Scientist: The target is the divalent-cation tolerance protein CutA from Actinomycetes: MCDDVQPTAAEFVTVQTTVEDEPQAERLAAALLDAGLGACVQVSAVRSFYRWKGEVHDDPEQLLTVKTTAAAVPGIKELLTRDHPYEEPELIVQPILDGSPGYLGWVRENTIAPA

The starting nanobody, numbered sequentially along its chain, is: QVQLVESGGGPVEAGGSLRLSCAASGRISSSINLAWFRQAPGKEREFLSVLRWSKNVTSIADSVKGRFTMSRDPAKITVYLQMNGLKPEDTAVYYCAAVDDPFRRSRYKPSYFDDWGQGTQVTVSS

The predicted pose of the binder on its target:
Amino acid sequence: MCDDVQPTAAEFVTVQTTVEDEPQAERLAAALLDAGLGACVQVSAVRSFYRWKGEVHDDPEQLLTVKTTAAAVPGIKELLTRDHPYEEPELIVQPILDGSPGYLGWVRENTIAPA
Amino acid sequence: QVQLVESGGGPVEAGGSLRLSCAASGRISSSINLAWFRQAPGKEREFLSVLRWSKNVTSIADSVKGRFTMSRDPAKITVYLQMNGLKPEDTAVYYCAAVDDPFRRSRYKPSYFDDWGQGTQVTVSS
């Protein structure tokens, strides 16, 4: 009888969202950190290319990458619904497959525990 | 369709102030964006500011930052453009425009807005 090997959900994740400019990114990052919903919020300038109303756009945006836990994701979704400047913002959750034990331990310690 | 009516334009001396209003009515979605544009004679319409209604979030063009501010009256789907320190270069027809954009998929070009008001004239004398 072989052992059951079940895929486990990643304990650690990144969450990505975008906003229009640096002041919006700073406010949202502060809100996420203050709520304990991420250990780190990285902000990157990006250029977004997309089609809308028959045209291709080239828009500067700010990308937020939240280093956090899967347990924090429901709270992040709630915060973004309330505080994100867009009604239907980008919200993508990506698993962290592996990382240094010290760094991931730090992420766990700086993200609120599940209830 | 959204109907837009601008008001509050008129003559003003350089250095003066005006407050424009835009009243919106009709089919108003929760993700409506309301914007101010202006068009000087012989020029293209220029983006000034936009307010995302449900979030009460504004963006304002660098060219008027510090002089113009956009706000809303939530009781009666109305937005305002407060214009201070007016210059002769601000002489234009000022337009209100609307688009439903929950995803922020526009860079505020005139062609992306679906509904427009008739405009209100602002004339700044020296």
């Amino acid at each position: 009888m072989c052992d059951d090997v079940q895929p486990t959900a990643a304990e650690f994740v990144t969450v990505q969202t975008t906003v229009e400019d640096e002041p919006q990114a700073e406010r949202l990052a502060a809100a996420l950190l203050d709520a304990g919903l991420g250990a780190c919020v990285q902000v990157s300038a990006v250029r977004s290319f997309y089609r809308w109303k028959g045209e291709v756009h080239d828009d500067p945006e700010q990308l937020l990458t939240v280093k956090t836990t899967a347990a924090a994701v429901p709270g992040i979704k709630e915060l973004l619904t309330r505080d994100h400047p867009y009604e239907e913002p980008e919200l993508i959750v990506q698993p962290i497959l592996d990382g240094s034990p010290g760094y991931l331990g730090w992420v766990r310690e700086n993200t609120i525990a599940p209830a | 369709q959204v109907q837009l009516v601008e008001s509050g334009g008129g003559p003003v001396e350089a250095g003066g102030s005006l407050r424009l209003s835009c009243a919106a009515s009709g089919r108003i979605s929760s993700s409506i964006n309301l914007a101010w544009f202006r068009q000087a004679p012989g020029k293209e319409r220029e983006f000034l500011s936009v307010l995302r209604w449900s979030k009460n979030v504004t963006s304002i063009a660098d060219s008027v930052k510090g002089r113009f501010t956009m706000s809303r009256d939530p009781a009666k789907i109305t937005v305002y453009l407060q214009m201070n320190g007016l210059k002769p270069e601000d002489t234009a027809v000022y337009y209100c425009a609307a688009v439903d954009d929950p995803f922020r998929r526009s860079r505020y070009k005139p062609s992306y807005f679906d509904d427009w008001g008739q405009g209100t004239q602002v004339t700044v004398s020296s």

How does it sit?

Colleague: CDR2 meets the target's H84–E87 loop. CDR3 reaches from the target's E88 across Y50 and W52, forming salt bridges with E20, K53 and D59. All structures and binding effects here are computed estimates that would need experimental confirmation.

Scientist: The opening round swaps P102F and R107S in CDR3. P102 makes backbone hydrogen bonds with the target's E87 and E88, and R107 pairs with its D59. What is the predicted impact?

Colleague: Negative, most likely. No reliable pose emerges. Losing proline's rigidity or arginine's charge could be responsible.

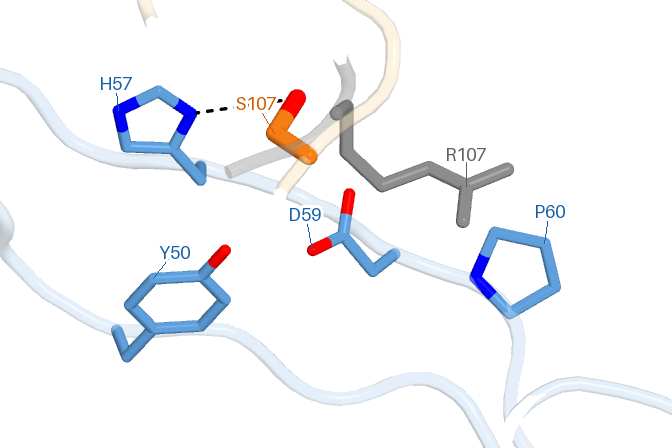
R107S beside target Y50, H57, D59 and P60, with the old side chain gray, the new one orange and target residues blue. Each close-up shows one of several predicted models, with close polar atoms joined by dashes; only those that persist from model to model count as bonds in the text.

Scientist: F103Y with R104E? F103 rests on the target's E88, while R104 touches Y86 and bridges to E20 and D59. Up, down or flat?

Colleague: Down, by prediction, with placement uncertain. Glutamate may be repelled by those acids, though the tyrosine could also contribute.

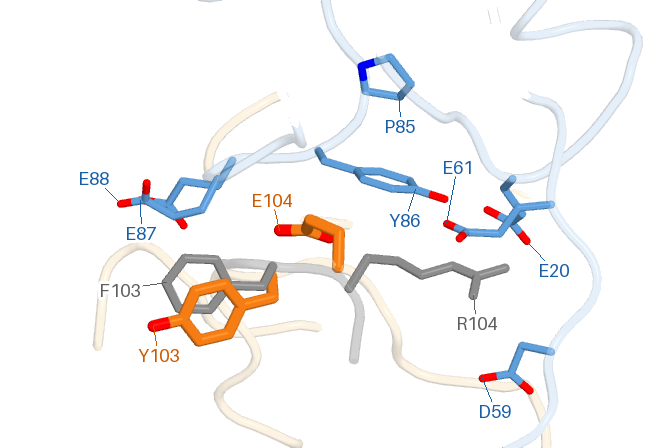
R104E and F103Y near target E20, D59, Y86 and E88.

Scientist: R105D alone? The arginine lies against the target's Y50 and W52, its backbone bonding to Y50. Tighter, looser or the same?

Colleague: Predicted much looser, without a dependable pose. Aspartate probably covers the rings poorly and brings negative charge to an acidic surface.

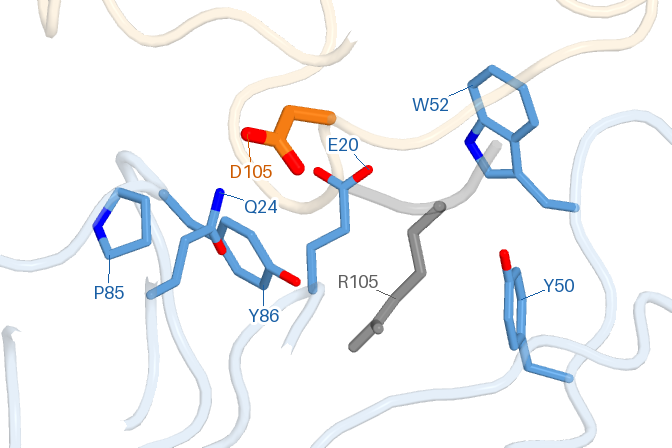
R105D laid onto the earlier pose, near target E20, Y50 and W52.

Scientist: Take V57I, R105K, R107Y and Y112H. V57 touches the target's P85, the arginines hold its Y50, W52 and D59, and Y112 contacts W52, K53, E55 and H57. What is the effect?

Colleague: Likely negative in the model, which cannot settle on a pose. Several contacts change together, so no one swap takes the blame.

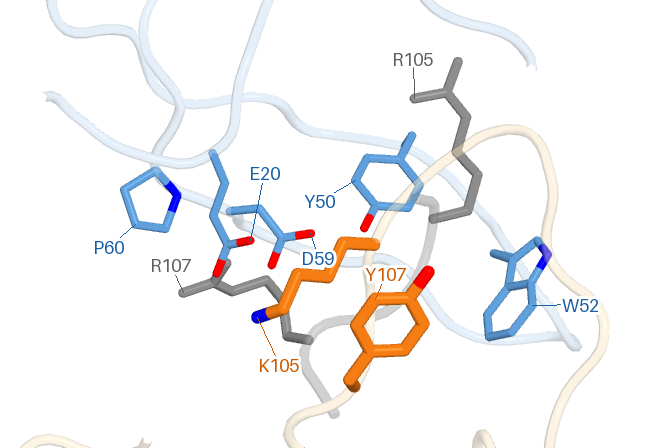
R105K and R107Y laid onto the earlier pose, near target Y50, W52 and D59.

Scientist: T58P, D101E, R107N and Y112D? T58 has no steady contact, D101 grazes the target's W52 and E87, and R107 and Y112 sit as before. Which way does binding go?

Colleague: The prediction is down, with no trustworthy placement. One possibility is that aspartate forfeits tyrosine's ring contacts and repels the target's E55.

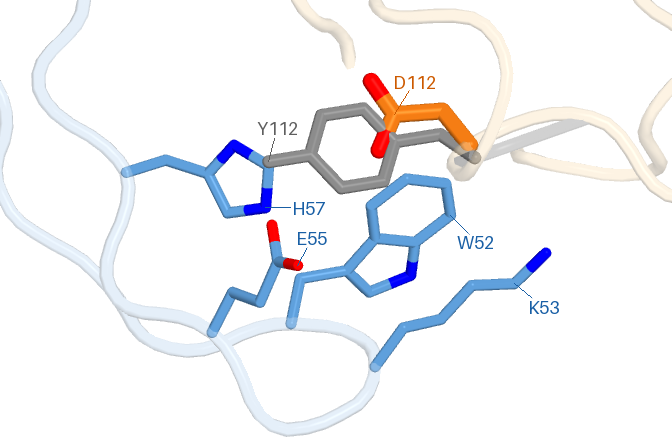
Y112D near target W52, K53, E55 and H57.

Scientist: Your verdict on R104P, replacing the arginine that bridges to the target's E20 and D59?

Colleague: Looser is the expectation, and the pose is unresolved. Proline offers no salt bridge and may distort the loop.

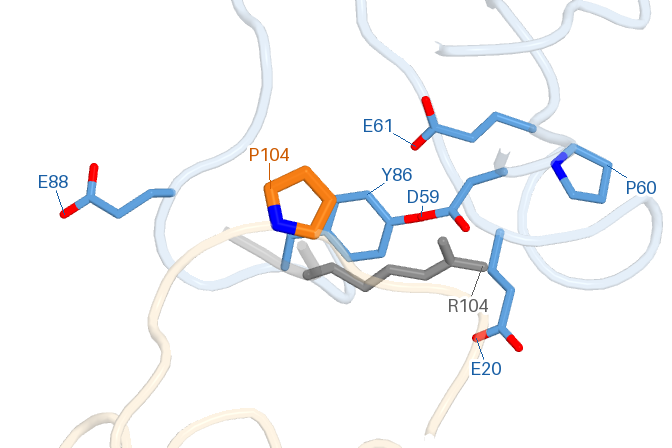
R104P near target E20, D59 and Y86.

Scientist: What about V99I and R107K? V99 touches the target's W52, and R107 has its D59 salt bridge.

Colleague: Predicted positive, making this the current lead. I99 keeps W52, while K107 has no steady partner. The binder's S106 gains target D59 and its K109 gains E55, although some contacts with P85 and E87 go. The larger isoleucine or a resettled loop might explain the gain.

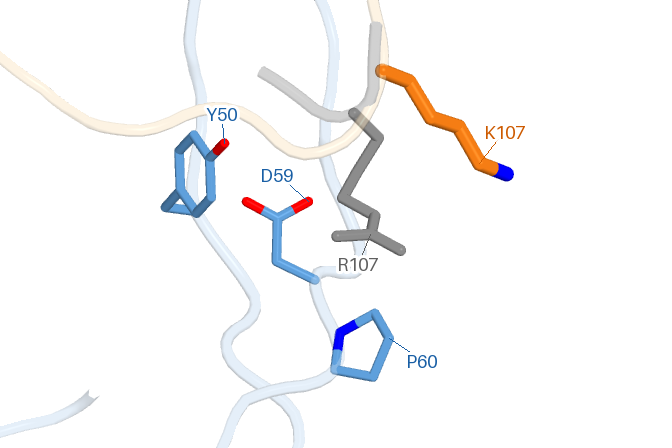
R107K near target Y50, D59 and P60.

Scientist: On that lead, R52N changes the CDR2 arginine paired with the target's E87. Up, down or flat?

Colleague: Computed binding goes down. Asparagine hardly reaches E87, and CDR3 loses some contacts while regaining a backbone bond. Arginine's length and charge probably both matter.

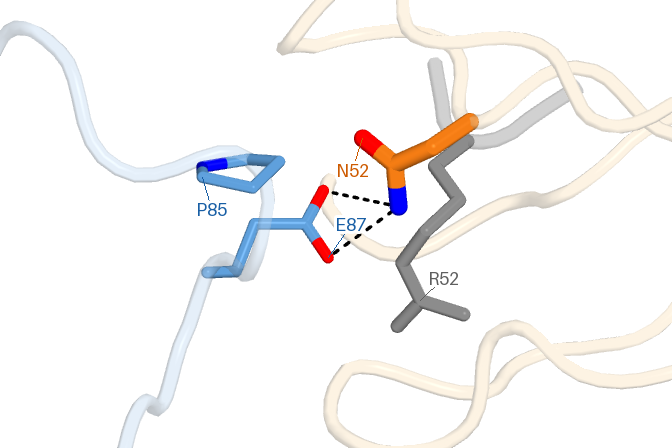
R52N near target P85 and E87.

Scientist: R104H with Y112D? R104 now contacts the target's E20 and Y86, and Y112 covers W52, K53, E55 and H57. Tighter or looser?

Colleague: Far looser, as modelled, with no credible pose. Losing tyrosine's broad contact is a plausible cause, but this pair cannot separate the swaps.

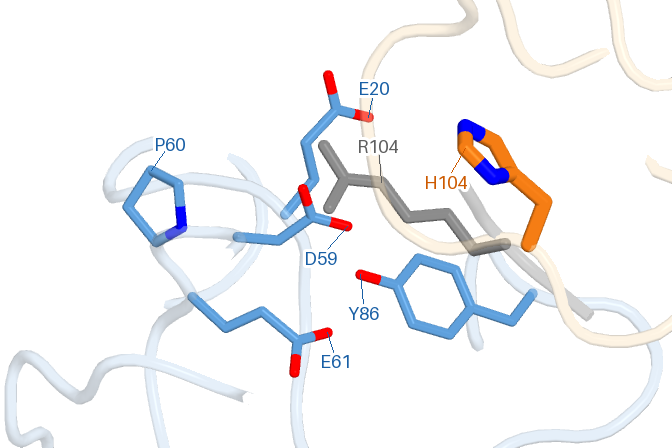
R104H near target E20, D59, E61 and Y86.

Scientist: Consider S30H in CDR1 with D101F, R104W and Y108R. S30 brushes the target's E87, D101 touches W52, R104 holds E20 and Y86, and Y108 has no steady partner. What is the impact?

Colleague: Positive, the model suggests, so all four enter the current lead. H30 meets the target's E87, F101 lies on W52, W104 on Y50, and R108 skims E20. The binder's R105 leaves the rings for E20, D59 and P60. Aromatic packing with rearranged charge pairing may help, though no swap earns the credit alone.

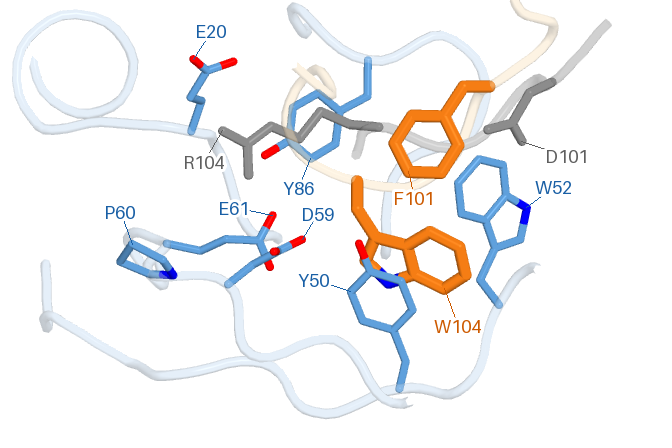
R104W and D101F near target E20, Y50, W52 and D59.

Scientist: K55T, I99W, F101H and R105K? K55 lies along the target's H84–E87 loop, bonding to the T81 and H84 backbones. I99 and F101 touch W52, and R105 bridges to E20. Up or down?

Colleague: Sharply down in the prediction, with no convincing placement. Threonine may fall short of those backbones, or tryptophan may crowd W52.

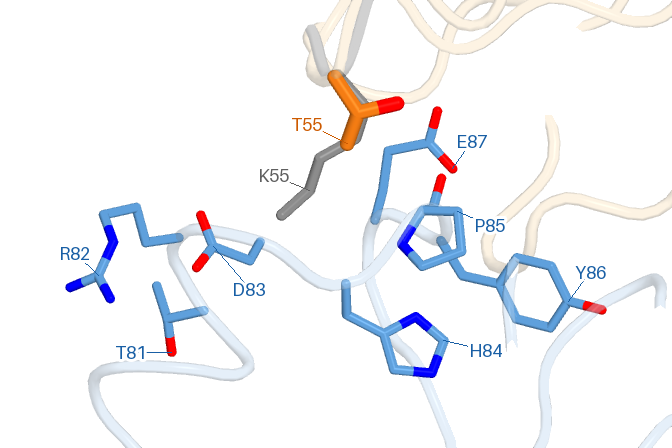
K55T laid onto the earlier pose, near target T81, H84, P85 and E87.

Scientist: And the verdict on S31E with R108F? S31 touches the target's E87, and R108 only just reaches E20.

Colleague: Expected to be much looser, with the pose in doubt. Adding negative charge beside E87 and removing positive charge near E20 could both hurt.

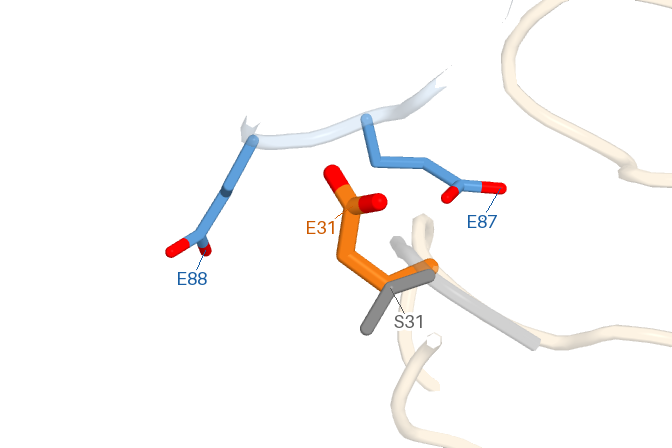
S31E laid onto the earlier pose, near target E87 and E88.

Scientist: How about V57M and R105S? V57 rests on the target's P85. R105 pairs with E20, touches D59, and bonds with P60 and Y86.

Colleague: The predicted effect is negative. M57 keeps P85, and S105 touches E20 and bonds to Y86, but the salt bridge and the D59 and P60 contacts disappear. That loss seems the likelier cause.

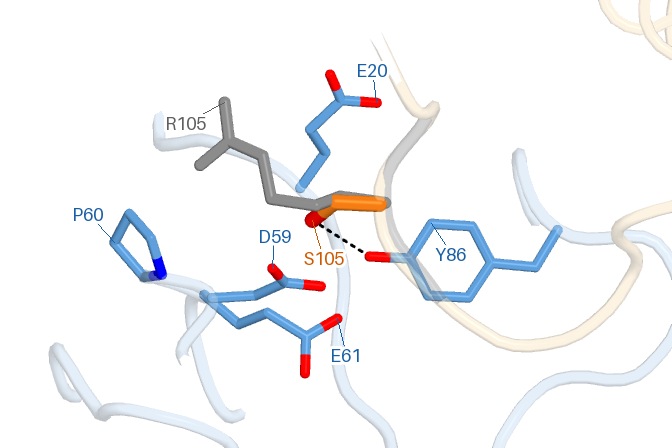
R105S near target E20, D59, P60 and Y86.

Scientist: K107Q with D114N? In the current lead, K107 contacts the target's Y50, W52 and H57 and pairs with D59, while D114 pairs with K53. Up, down or flat?

Colleague: Down, computationally. Q107 hydrogen-bonds to Y50, H57 and D59, but N114 scarcely meets K53. Neutral amides apparently cannot replace both salt bridges.

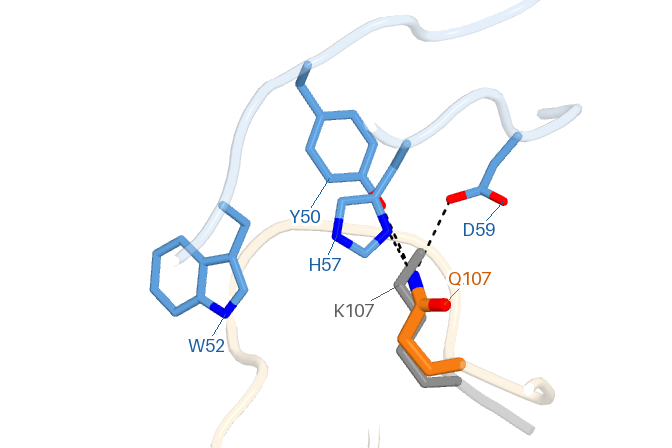
K107Q near target Y50, W52, H57 and D59.

Scientist: W104H alone, changing the ring that lies on the target's Y50. Your verdict?

Colleague: Predicted tighter, and it becomes the current lead. H104 keeps Y50 and hydrogen-bonds to the target's E61, as does the binder's R105 backbone. A smaller, polar ring seems to serve both neighbors. Histidine's earlier setback came with Y112D and a different surrounding loop.

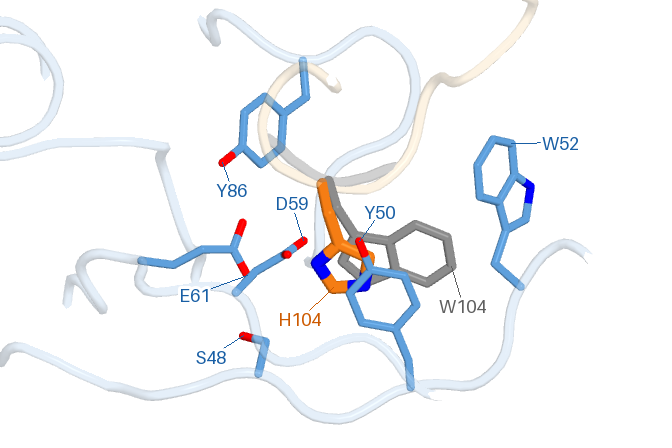
W104H near target Y50, W52 and E61.

Scientist: Which design is best overall?

Colleague: That one, carrying S30H, V99I, D101F, R104H, R107K and Y108R. It is predicted to bind far better than the start, with a confidently modelled interface.

Its sequence is: QVQLVESGGGPVEAGGSLRLSCAASGRISHSINLAWFRQAPGKEREFLSVLRWSKNVTSIADSVKGRFTMSRDPAKITVYLQMNGLKPEDTAVYYCAAIDFPFHRSKRKPSYFDDWGQGTQVTVSS

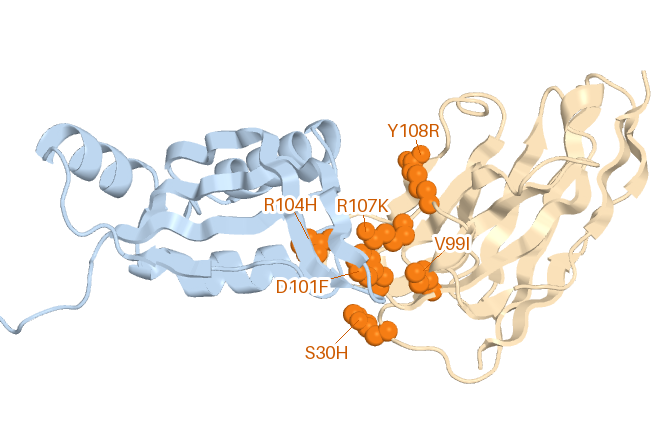
The final complex, with the target pale blue, the binder pale orange and side chains that differ from the start as orange spheres.

Scientist: So what does this target want?

Colleague: The predictions favor long, positive binder side chains at its acids: R52 at E87, R105 at E20 and K107 at D59. The binder's K55 caps target backbone at T81 and H84, and its D114 pairs with K53.

Around the target's Y50 and W52, they favor hydrophobic and aromatic cover from I99, F101 and Y112, plus a polar ring at 104 that also reaches E61. The binder's P102 holds the E87–E88 backbone.

They disfavor shortening R52 or R105, proline at 104, and acids at 31, 104, 105 or 112. Of those acids, only the one at 105 is tested alone, so the other warnings are less certain.